Designing a minibinder against a PadR family regulator

The target is a PadR family transcriptional regulator from Nonomuraea, and the sequence used here may be one domain of it. The binding site covers a group of helices and the neighbouring strands and loop.

Target sequence: MSLRIALLGLLEAKGPASGYDLAKSFARSLNHVWQAGHTQIYPELVKMDRDGLVEVQSEGARGRKIYAVTPEGHDLLHLWLNDHQPSVTPRSEIALQAFLAPLLDRSEAVDVLERIRKGFQERLDVLQCYPDPDNKPDFGGFALKLGLAQARAGIAWADECLAELRSREIKRPGQRPEA

Starting minibinder, 76 residues: SLNFDEEEKEALKEFYRQAMFDYIKDNFGIDADPEKVDLADYFKNPIIRDELVKSFRKLAEKEGDDYVLDEFLAEL

This is the structural model for those sequences.
């Protein structure tokens, strides 16, 4: 479902385009928001054409198809943008690792949190290579701001947990409840 | 793995054709019009052919559509 919405959105924002143009957009402009490769994009465009959400506007001599959004595709996109309520608490493997961290020894928990922090730092580094969203409000500005905020919050959270783990003292040596 | 019908496979072959022309442009400096030039002519050069097959085999293995790439190459 969400891949159809992303394809409809790209076609509406940038105009009619080939599957190759759309694949390039996912690899460059949308990679930080929605990842999709050619094995997902091209079959989806075929299905969207069958379903009447897009149409082949033109076709090159060697079979290059240019897709355009139909009125039905436009209506679906705008219903989704206006009415769909995404979960603000999606499933997260990071949240699950954080919840289950008490199953680990201190050194193991530190290692897990440091790997998570490194992941958020790498994400932040990637996002900081994009143009400043405040200088040029265009497609992707709000999404980049969200990505930056999330990465920074993840680093801050990991640092807080690491500080707590590293400051703990063993109050009763060897004393653990045995099941 | 991935299971595409015939129309979907034909669409994916168009991806490979366009991507190979981009690769040739970026790596061999030949900016040919994909709508006018036959990709098969470049496959006659063993250096270009081997580099294209090697690079796109890696991509197809990663994406899981090796059999579509194989069909595309056989048609050249």
């Amino acid at each position: 479902m969400s891949l159809r919405i992303a394809l409809l959105g790209l076609l509406e924002a940038k105009g009619p385009a080939s599957g190759y143009d759309l694949a390039k957009s996912f690899a460059r402009s949308l990679n930080h928001v929605w990842q999709a490769g050619h094995t997902q994009i091209y079959p989806e465009l075929v299905k969207m054409d069958r379903d009447g959400l897009v149409e082949v506007q033109s076709e090159g001599a060697r079979g290059r198809k240019i897709y355009a959004v139909t009125p039905e595709g436009h209506d679906l996109l705008h219903l989704w943008l206006n009415d769909h309520q995404p979960s603000v608490t999606p499933r997260s493997e990071i949240a699950l690792q954080a919840f289950l961290a008490p199953l680990l020894d201190r050194s193991e928990a530190v290692d897990v949190l440091e790997r998570i922090r490194k992941g958020f730092q790498e994400r932040l580094d990637v996002l900081q290579c994009y143009p400043d969203p405040d200088n040029k409000p265009d497609f992707g500005g709000f999404a980049l701001k969200l990505g930056l905020a999330q990465a920074r919050a993840g680093i801050a959270w990991a640092d807080e947990c690491l500080a707590e783990l590293r400051s703990r003292e063993i109050k009763r040596p060897g004393q653990r409840p045995e099941a | 793995s991935l299971n595409f019908d015939e129309e979907e496979k034909e669409a994916l072959k168009e991806f490979y054709r366009q991507a190979m022309f981009d690769y040739i442009k970026d790596n061999f400096g030949i900016d040919a019009d994909p709508e006018k030039v036959d990709l098969a002519d470049y496959f006659k050069n063993p250096i270009i052919r081997d580099e294209l097959v090697k690079s796109f085999r890696k991509l197809a293995e990663k994406e899981g559509d090796d059999y579509v790439l194989d069909e595309f190459l056989a048609e050249l």

The target's helices present Y20, K24, H38, T39, Y42, P43, V46, K47 and R50, while its strands and loop present G60, A61, R62, R64 and K65. The binder meets this surface mainly with its first helix. Computation, not measurement, supplies every structure here and every verdict on whether binding rises, falls or holds. Each mutant is made from the running best, initially the starting design, and compared with it.

1. Does the binder gain or lose affinity with E14D, L59E and D66E together? It is predicted to gain a great deal. In helix 1, the shorter D14 keeps the contact that E14 makes with target R64 and adds a hydrogen bond to target Y42. In helix 3, L59E gives up a contact with target H38, while position 66 in helix 4 has no lasting contact before or after. Binder E35 also settles against target A61. The new hydrogen bond is a plausible cause, but no single mutation can be credited. All three are carried forward.

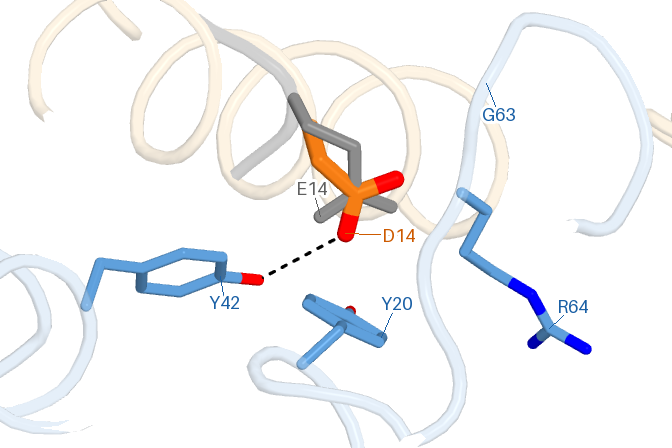
E14D is shown with target Y20, Y42, G63 and R64, with the old side chain in gray, the new one in orange and target residues in blue. Only one of the repeated predictions is pictured each time, with dashes for its possible hydrogen bonds; the discussion ignores those that don't recur across predictions.

2. Is the E51S mutant likely to gain or lose affinity? It is predicted to lose affinity. Neither glutamate nor serine at this helix 3 position touches the target consistently. Elsewhere, binder Y16 loses its hydrogen bond to target H38, binder A11 leaves target Y42, binder E35 shifts its packing from target A61 to R64, and binder D38 comes to rest on target R62. The contacts do not explain how position 51 causes these shifts. E51 stays.

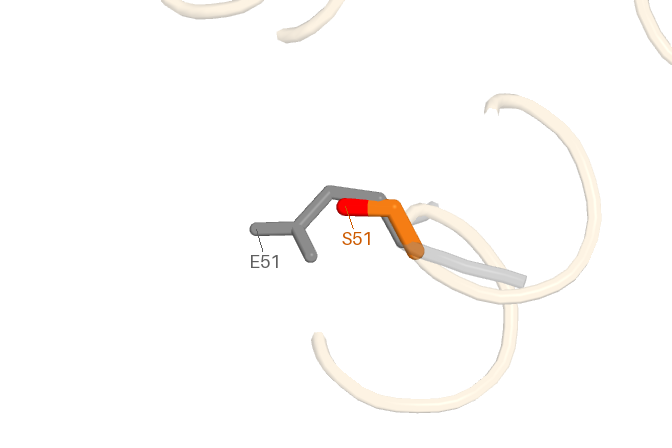
E51S is shown with no target residue near enough to be drawn.

3. After L12W, how well does the binder bind? Far less well, according to the prediction. L12 in helix 1 nestles among target H38, Y42 and P43, and with tryptophan there the binder cannot be placed reliably on the target. The space probably suits a leucine but is too tight for a rigid double ring. The running best keeps L12.

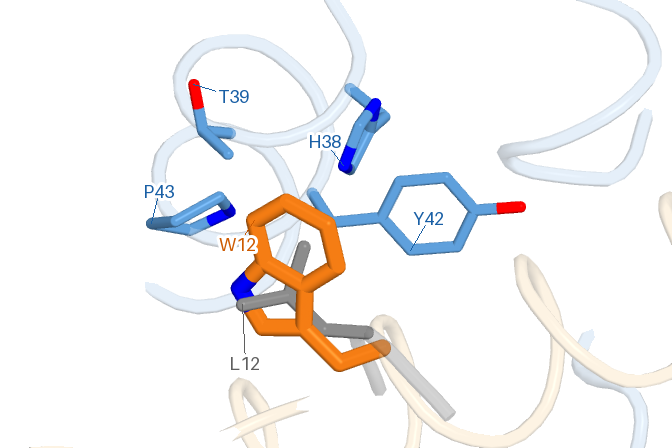
L12W is overlaid on the earlier design's pose, with target H38, T39, Y42 and P43.

4. Is E8R an upgrade over the running best? No, it is a large predicted downgrade. Binder E8, in helix 1, lies against target P43 and V46 and forms a salt bridge with target R50. The mutant has no well-defined binding mode. Reversing the charge probably turns attraction to that arginine into repulsion, and the mutation is dropped.

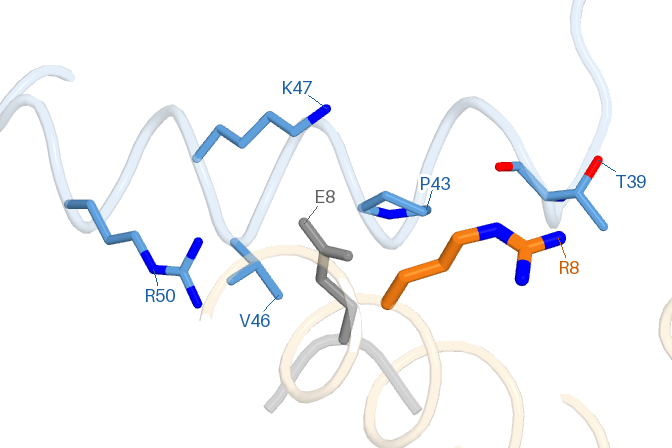
E8R is overlaid on the earlier design's pose, with target T39, P43, V46, K47 and R50.

5. Does combining E7Q, D22Q and E35D raise or lower affinity? It lowers predicted affinity sharply. In helix 1, binder E7 touches target V46 and pairs with R50, while binder D22 hydrogen bonds to target Y20 and pairs with K24. From a binder loop, E35 hydrogen bonds to the backbone of target A61. The mutant's placement is uncertain. Two charges are removed and one side chain is shortened, so any of the three mutations could be responsible. None is kept.

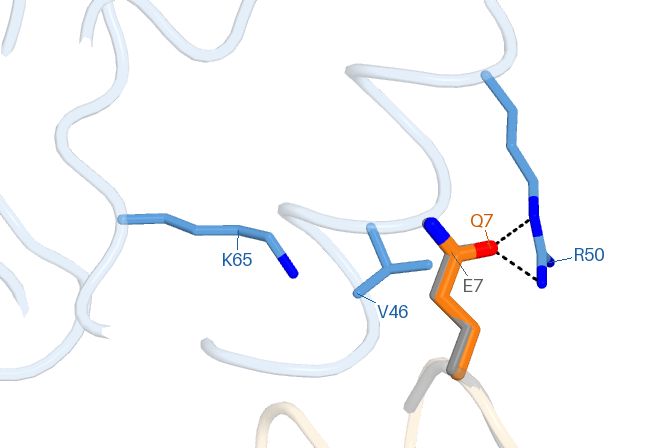
E7Q is shown with target V46, R50 and K65.

6. Is D38Q likely to strengthen or weaken binding? It is expected to weaken binding greatly. D38, in a binder loop, forms a salt bridge with target R62, and the glutamine mutant yields no dependable model of the complex. Glutamine is polar but neutral and longer, which suggests that the charge or the short reach of aspartate matters here. D38 is retained.

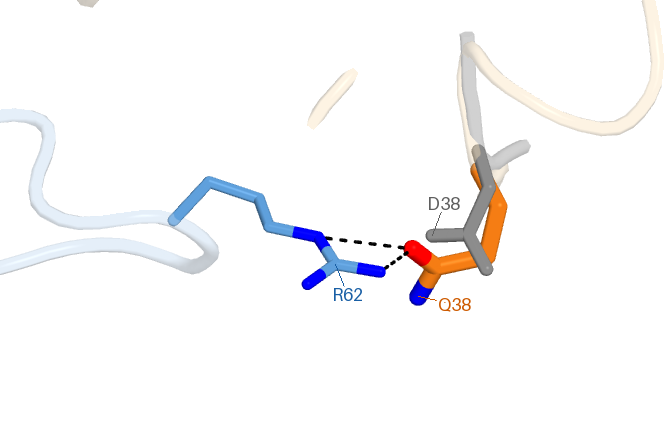
D38Q is shown with target R62.

7. How well does the binder bind once it carries E7Y? It is predicted to bind less well. The tyrosine in helix 1 still rests on target V46 but cannot form the salt bridge to target R50. Binder E8 loses its own bridge to that arginine too, and binder A11 loses contact with target Y42. Removing the like charge near target D49 apparently does not make up for these losses, so E7 stays.

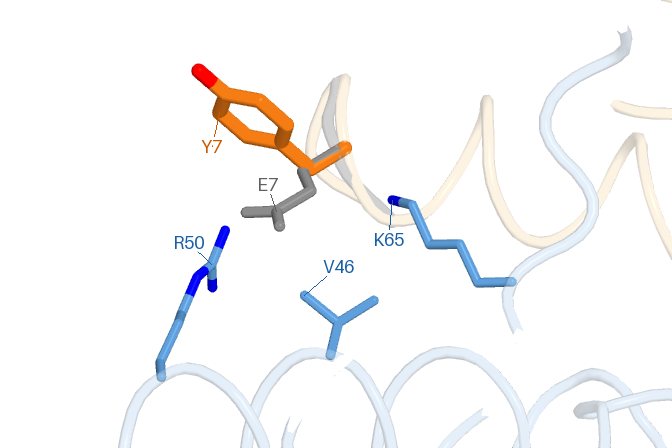
E7Y is shown with target V46, R50 and K65.

8. Does F15H improve on the running best? No, computed binding is far worse. Binder F15 projects from helix 1 into a cluster of target rings, Y20, H38 and Y42. With histidine, no convincing bound arrangement emerges. Its smaller, more polar ring probably fills this aromatic patch poorly and is more costly to bury. The mutation is discarded.

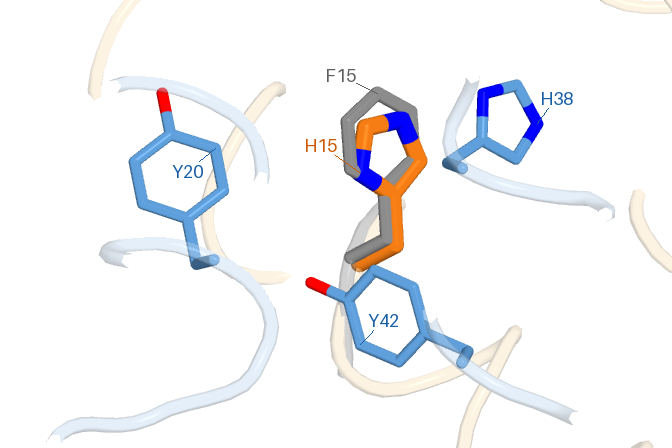
F15H is shown with target Y20, H38 and Y42.

9. Does the F4I mutant gain or lose affinity compared with the running best? It gains predicted affinity. In the loop before helix 1, F4 touches target T39 and P43, whereas I4 touches only P43. Binder E8 picks up a contact with target K47, and binder A11 eases away from target Y42. The more compact hydrophobic side chain may let the start of the helix seat better. F4I joins the running best.

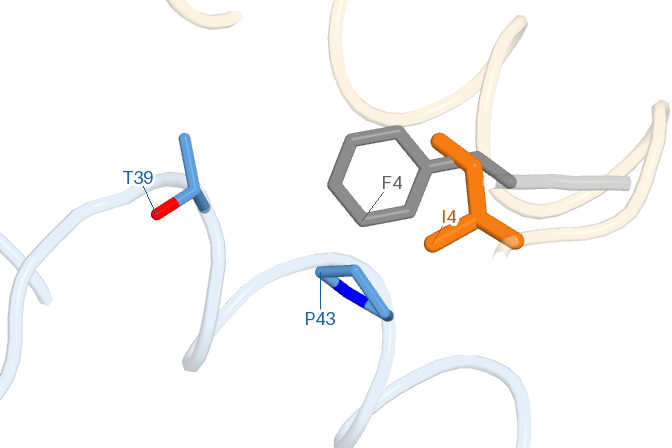
F4I is shown with target T39 and P43.

10. Is affinity likely to rise or fall with A11G? It is predicted to fall steeply. Binder A11 only grazes target Y42 and V46, yet the glycine mutant has no settled position on the target. Such light contacts hardly explain so large an effect. Glycine favors helices much less than alanine does, so it may loosen helix 1 as well as leave a small gap. A11 remains.

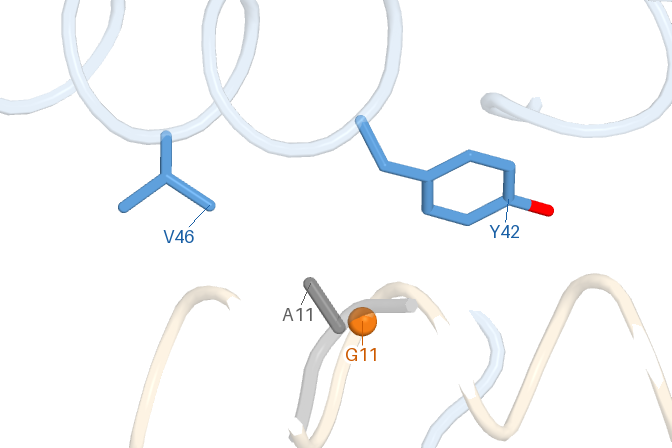
A11G is shown with target Y42 and V46.

11. After F15L, how well does the binder hold on to the target? Modelled binding is much weaker. In the running best, F15 lies against target Y20, H38 and Y42 and shares a backbone hydrogen bond with Y42. The leucine mutant cannot be positioned with confidence. Taken with F15H, this suggests that the site needs a side chain that is both hydrophobic and broadly aromatic. F15 is kept.

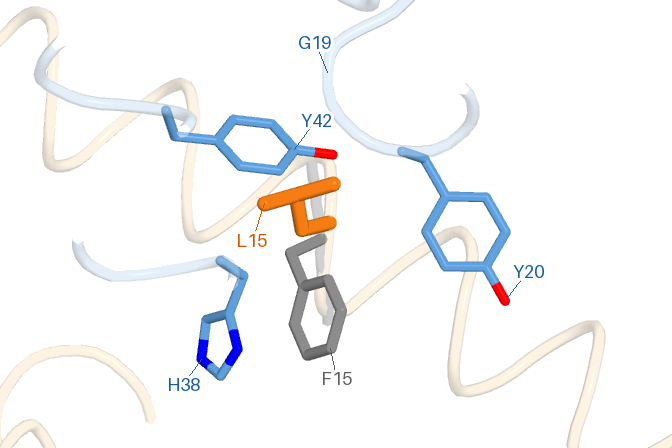
F15L is overlaid on the earlier design's pose, with target G19, Y20, H38 and Y42.

12. Is E35S a step up for binding? No, it is predicted to be a large step down. Binder E35 reaches from its loop to hydrogen bond with the backbone of target A61, and with serine the complex is poorly defined. Serine can form hydrogen bonds, but it probably lacks the reach, and it brings no negative charge to a region bearing target R62 and R64. The mutation is left behind.

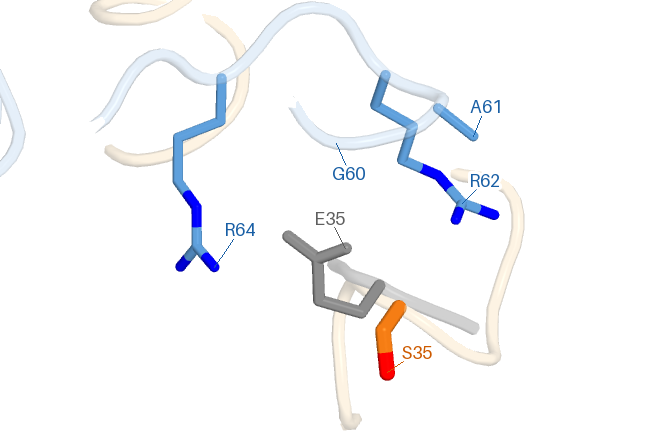
E35S is shown with target G60, A61, R62 and R64.

13. Do D5L, E7R and A19S together add affinity or take it away? They take away a great deal of predicted affinity. Binder D5, just before helix 1, and E7, within it, both form salt bridges with target R50, while binder A19 brushes target Y20 farther along the helix. No reliable bound structure is found for the mutant. Removing two acids and placing a positive charge by target R50 is a likely cause, though the mutations' effects cannot be separated. All three are rejected.

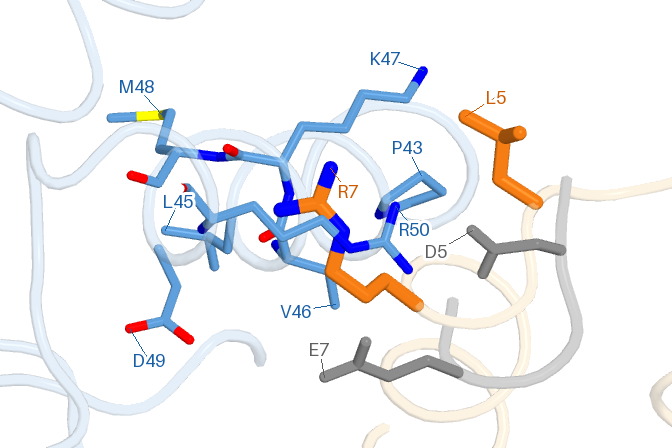
E7R and D5L are overlaid on the earlier design's pose, with target residues including P43, V46, K47, D49 and R50.

14. Is the R17Y mutant likely to gain or lose affinity? It is expected to gain affinity. Both the old and new side chains in helix 1 lie against target R62, and binder E35 now also touches target G60. Tyrosine probably helps by removing a positive charge from beside the target's arginine and offering a ring on which it can stack. R17Y is carried forward.

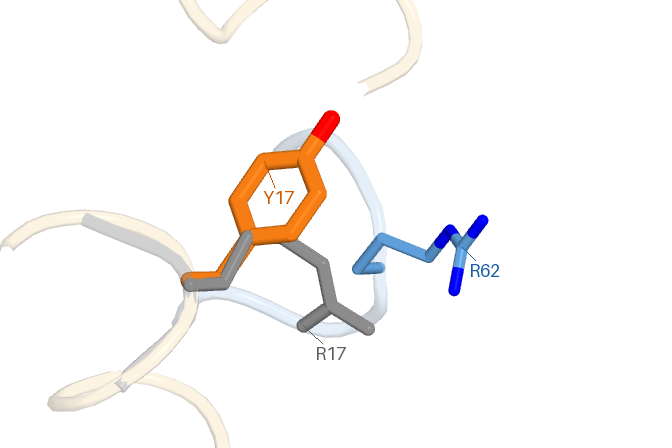
R17Y is shown with target R62.

15. With A11F in place, how well does the binder bind? It is predicted to bind far less well. A11 in helix 1 sits at the edge of contact with target Y42 and V46, and the phenylalanine mutant has no trustworthy placement. A bulky ring probably wedges the helix away from the target. Together with A11G, this points to a small, helix-favoring residue, and alanine stays.

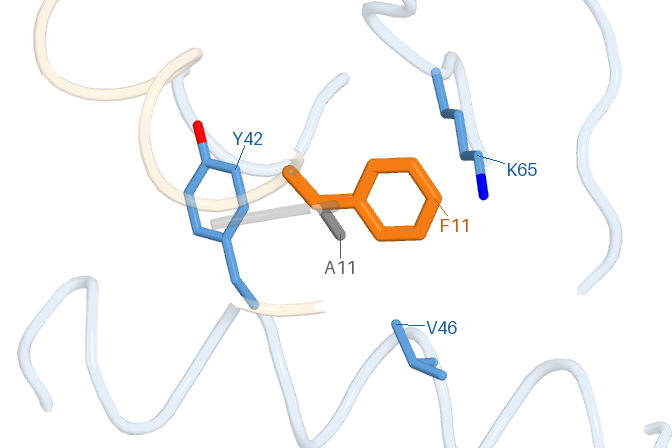
A11F is shown with target Y42, V46 and K65.

16. Is the combination of F15L, Q18F and D65S an upgrade? No, it is a large downgrade in computed binding. In helix 1, binder F15 meets target Y20, H38 and Y42, and binder Q18 leans on target Y20. In helix 4, binder D65 hydrogen bonds to target H38 and touches T39. How the mutant would sit is unclear. F15L alone is very damaging in an earlier design and may account for the loss, so the other two mutations cannot be judged. None is adopted.

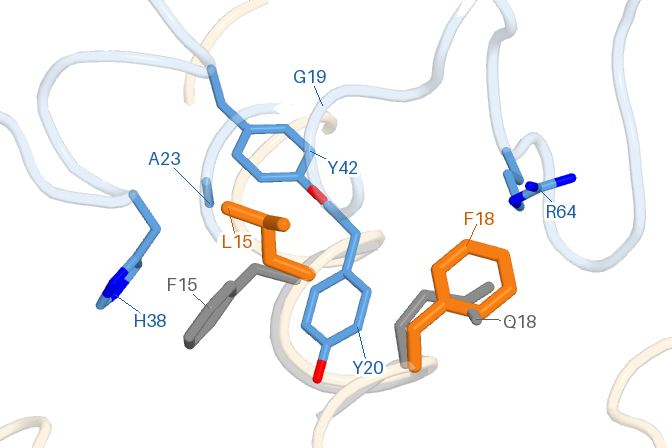
F15L and Q18F are overlaid on the earlier design's pose, with target residues including Y20, H38, Y42 and R64.

The best design overall carries F4I, E14D, R17Y, L59E and D66E. It is predicted to bind far better than the starting design, with a confidently modelled interface.

Final sequence: SLNIDEEEKEALKDFYYQAMFDYIKDNFGIDADPEKVDLADYFKNPIIRDELVKSFRKEAEKEGDEYVLDEFLAEL

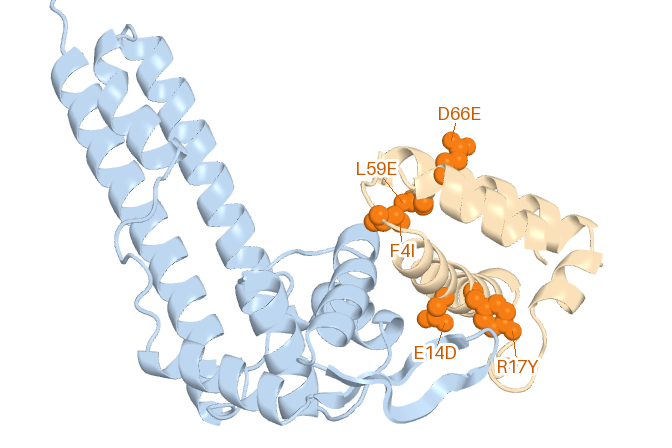
The whole final complex is shown with the target in pale blue, the binder in pale orange and the side chains that differ from the start as orange spheres.

For this target, the predictions favor a helix with a closely fitted hydrophobic centre. That means phenylalanine at binder position 15 against target Y20, H38 and Y42, leucine at 12 beside it, and a small alanine at 11. Toward the edges, they prefer isoleucine to phenylalanine at binder position 4, on target P43, and tyrosine to arginine at 17, on target R62.

Around this centre, they favor acidic side chains. Binder D5, E7 and E8 gather around target R50, and a long glutamate at 35 reaches target A61 and R64. Aspartate is preferred to glutamine at binder position 38, although its bridge to target R62 is not a steady feature of the final model. Binder D14, D22 and D65 hydrogen bond to target Y42, Y20 and H38 respectively, but none is tested alone.

The predictions argue against bulky rings at binder positions 11 and 12, glycine at 11, and histidine or leucine at 15. They also disfavor neutralizing or reversing the acids that face the target's arginines, and they show that a residue away from the interface, such as binder E51, is not necessarily free to change.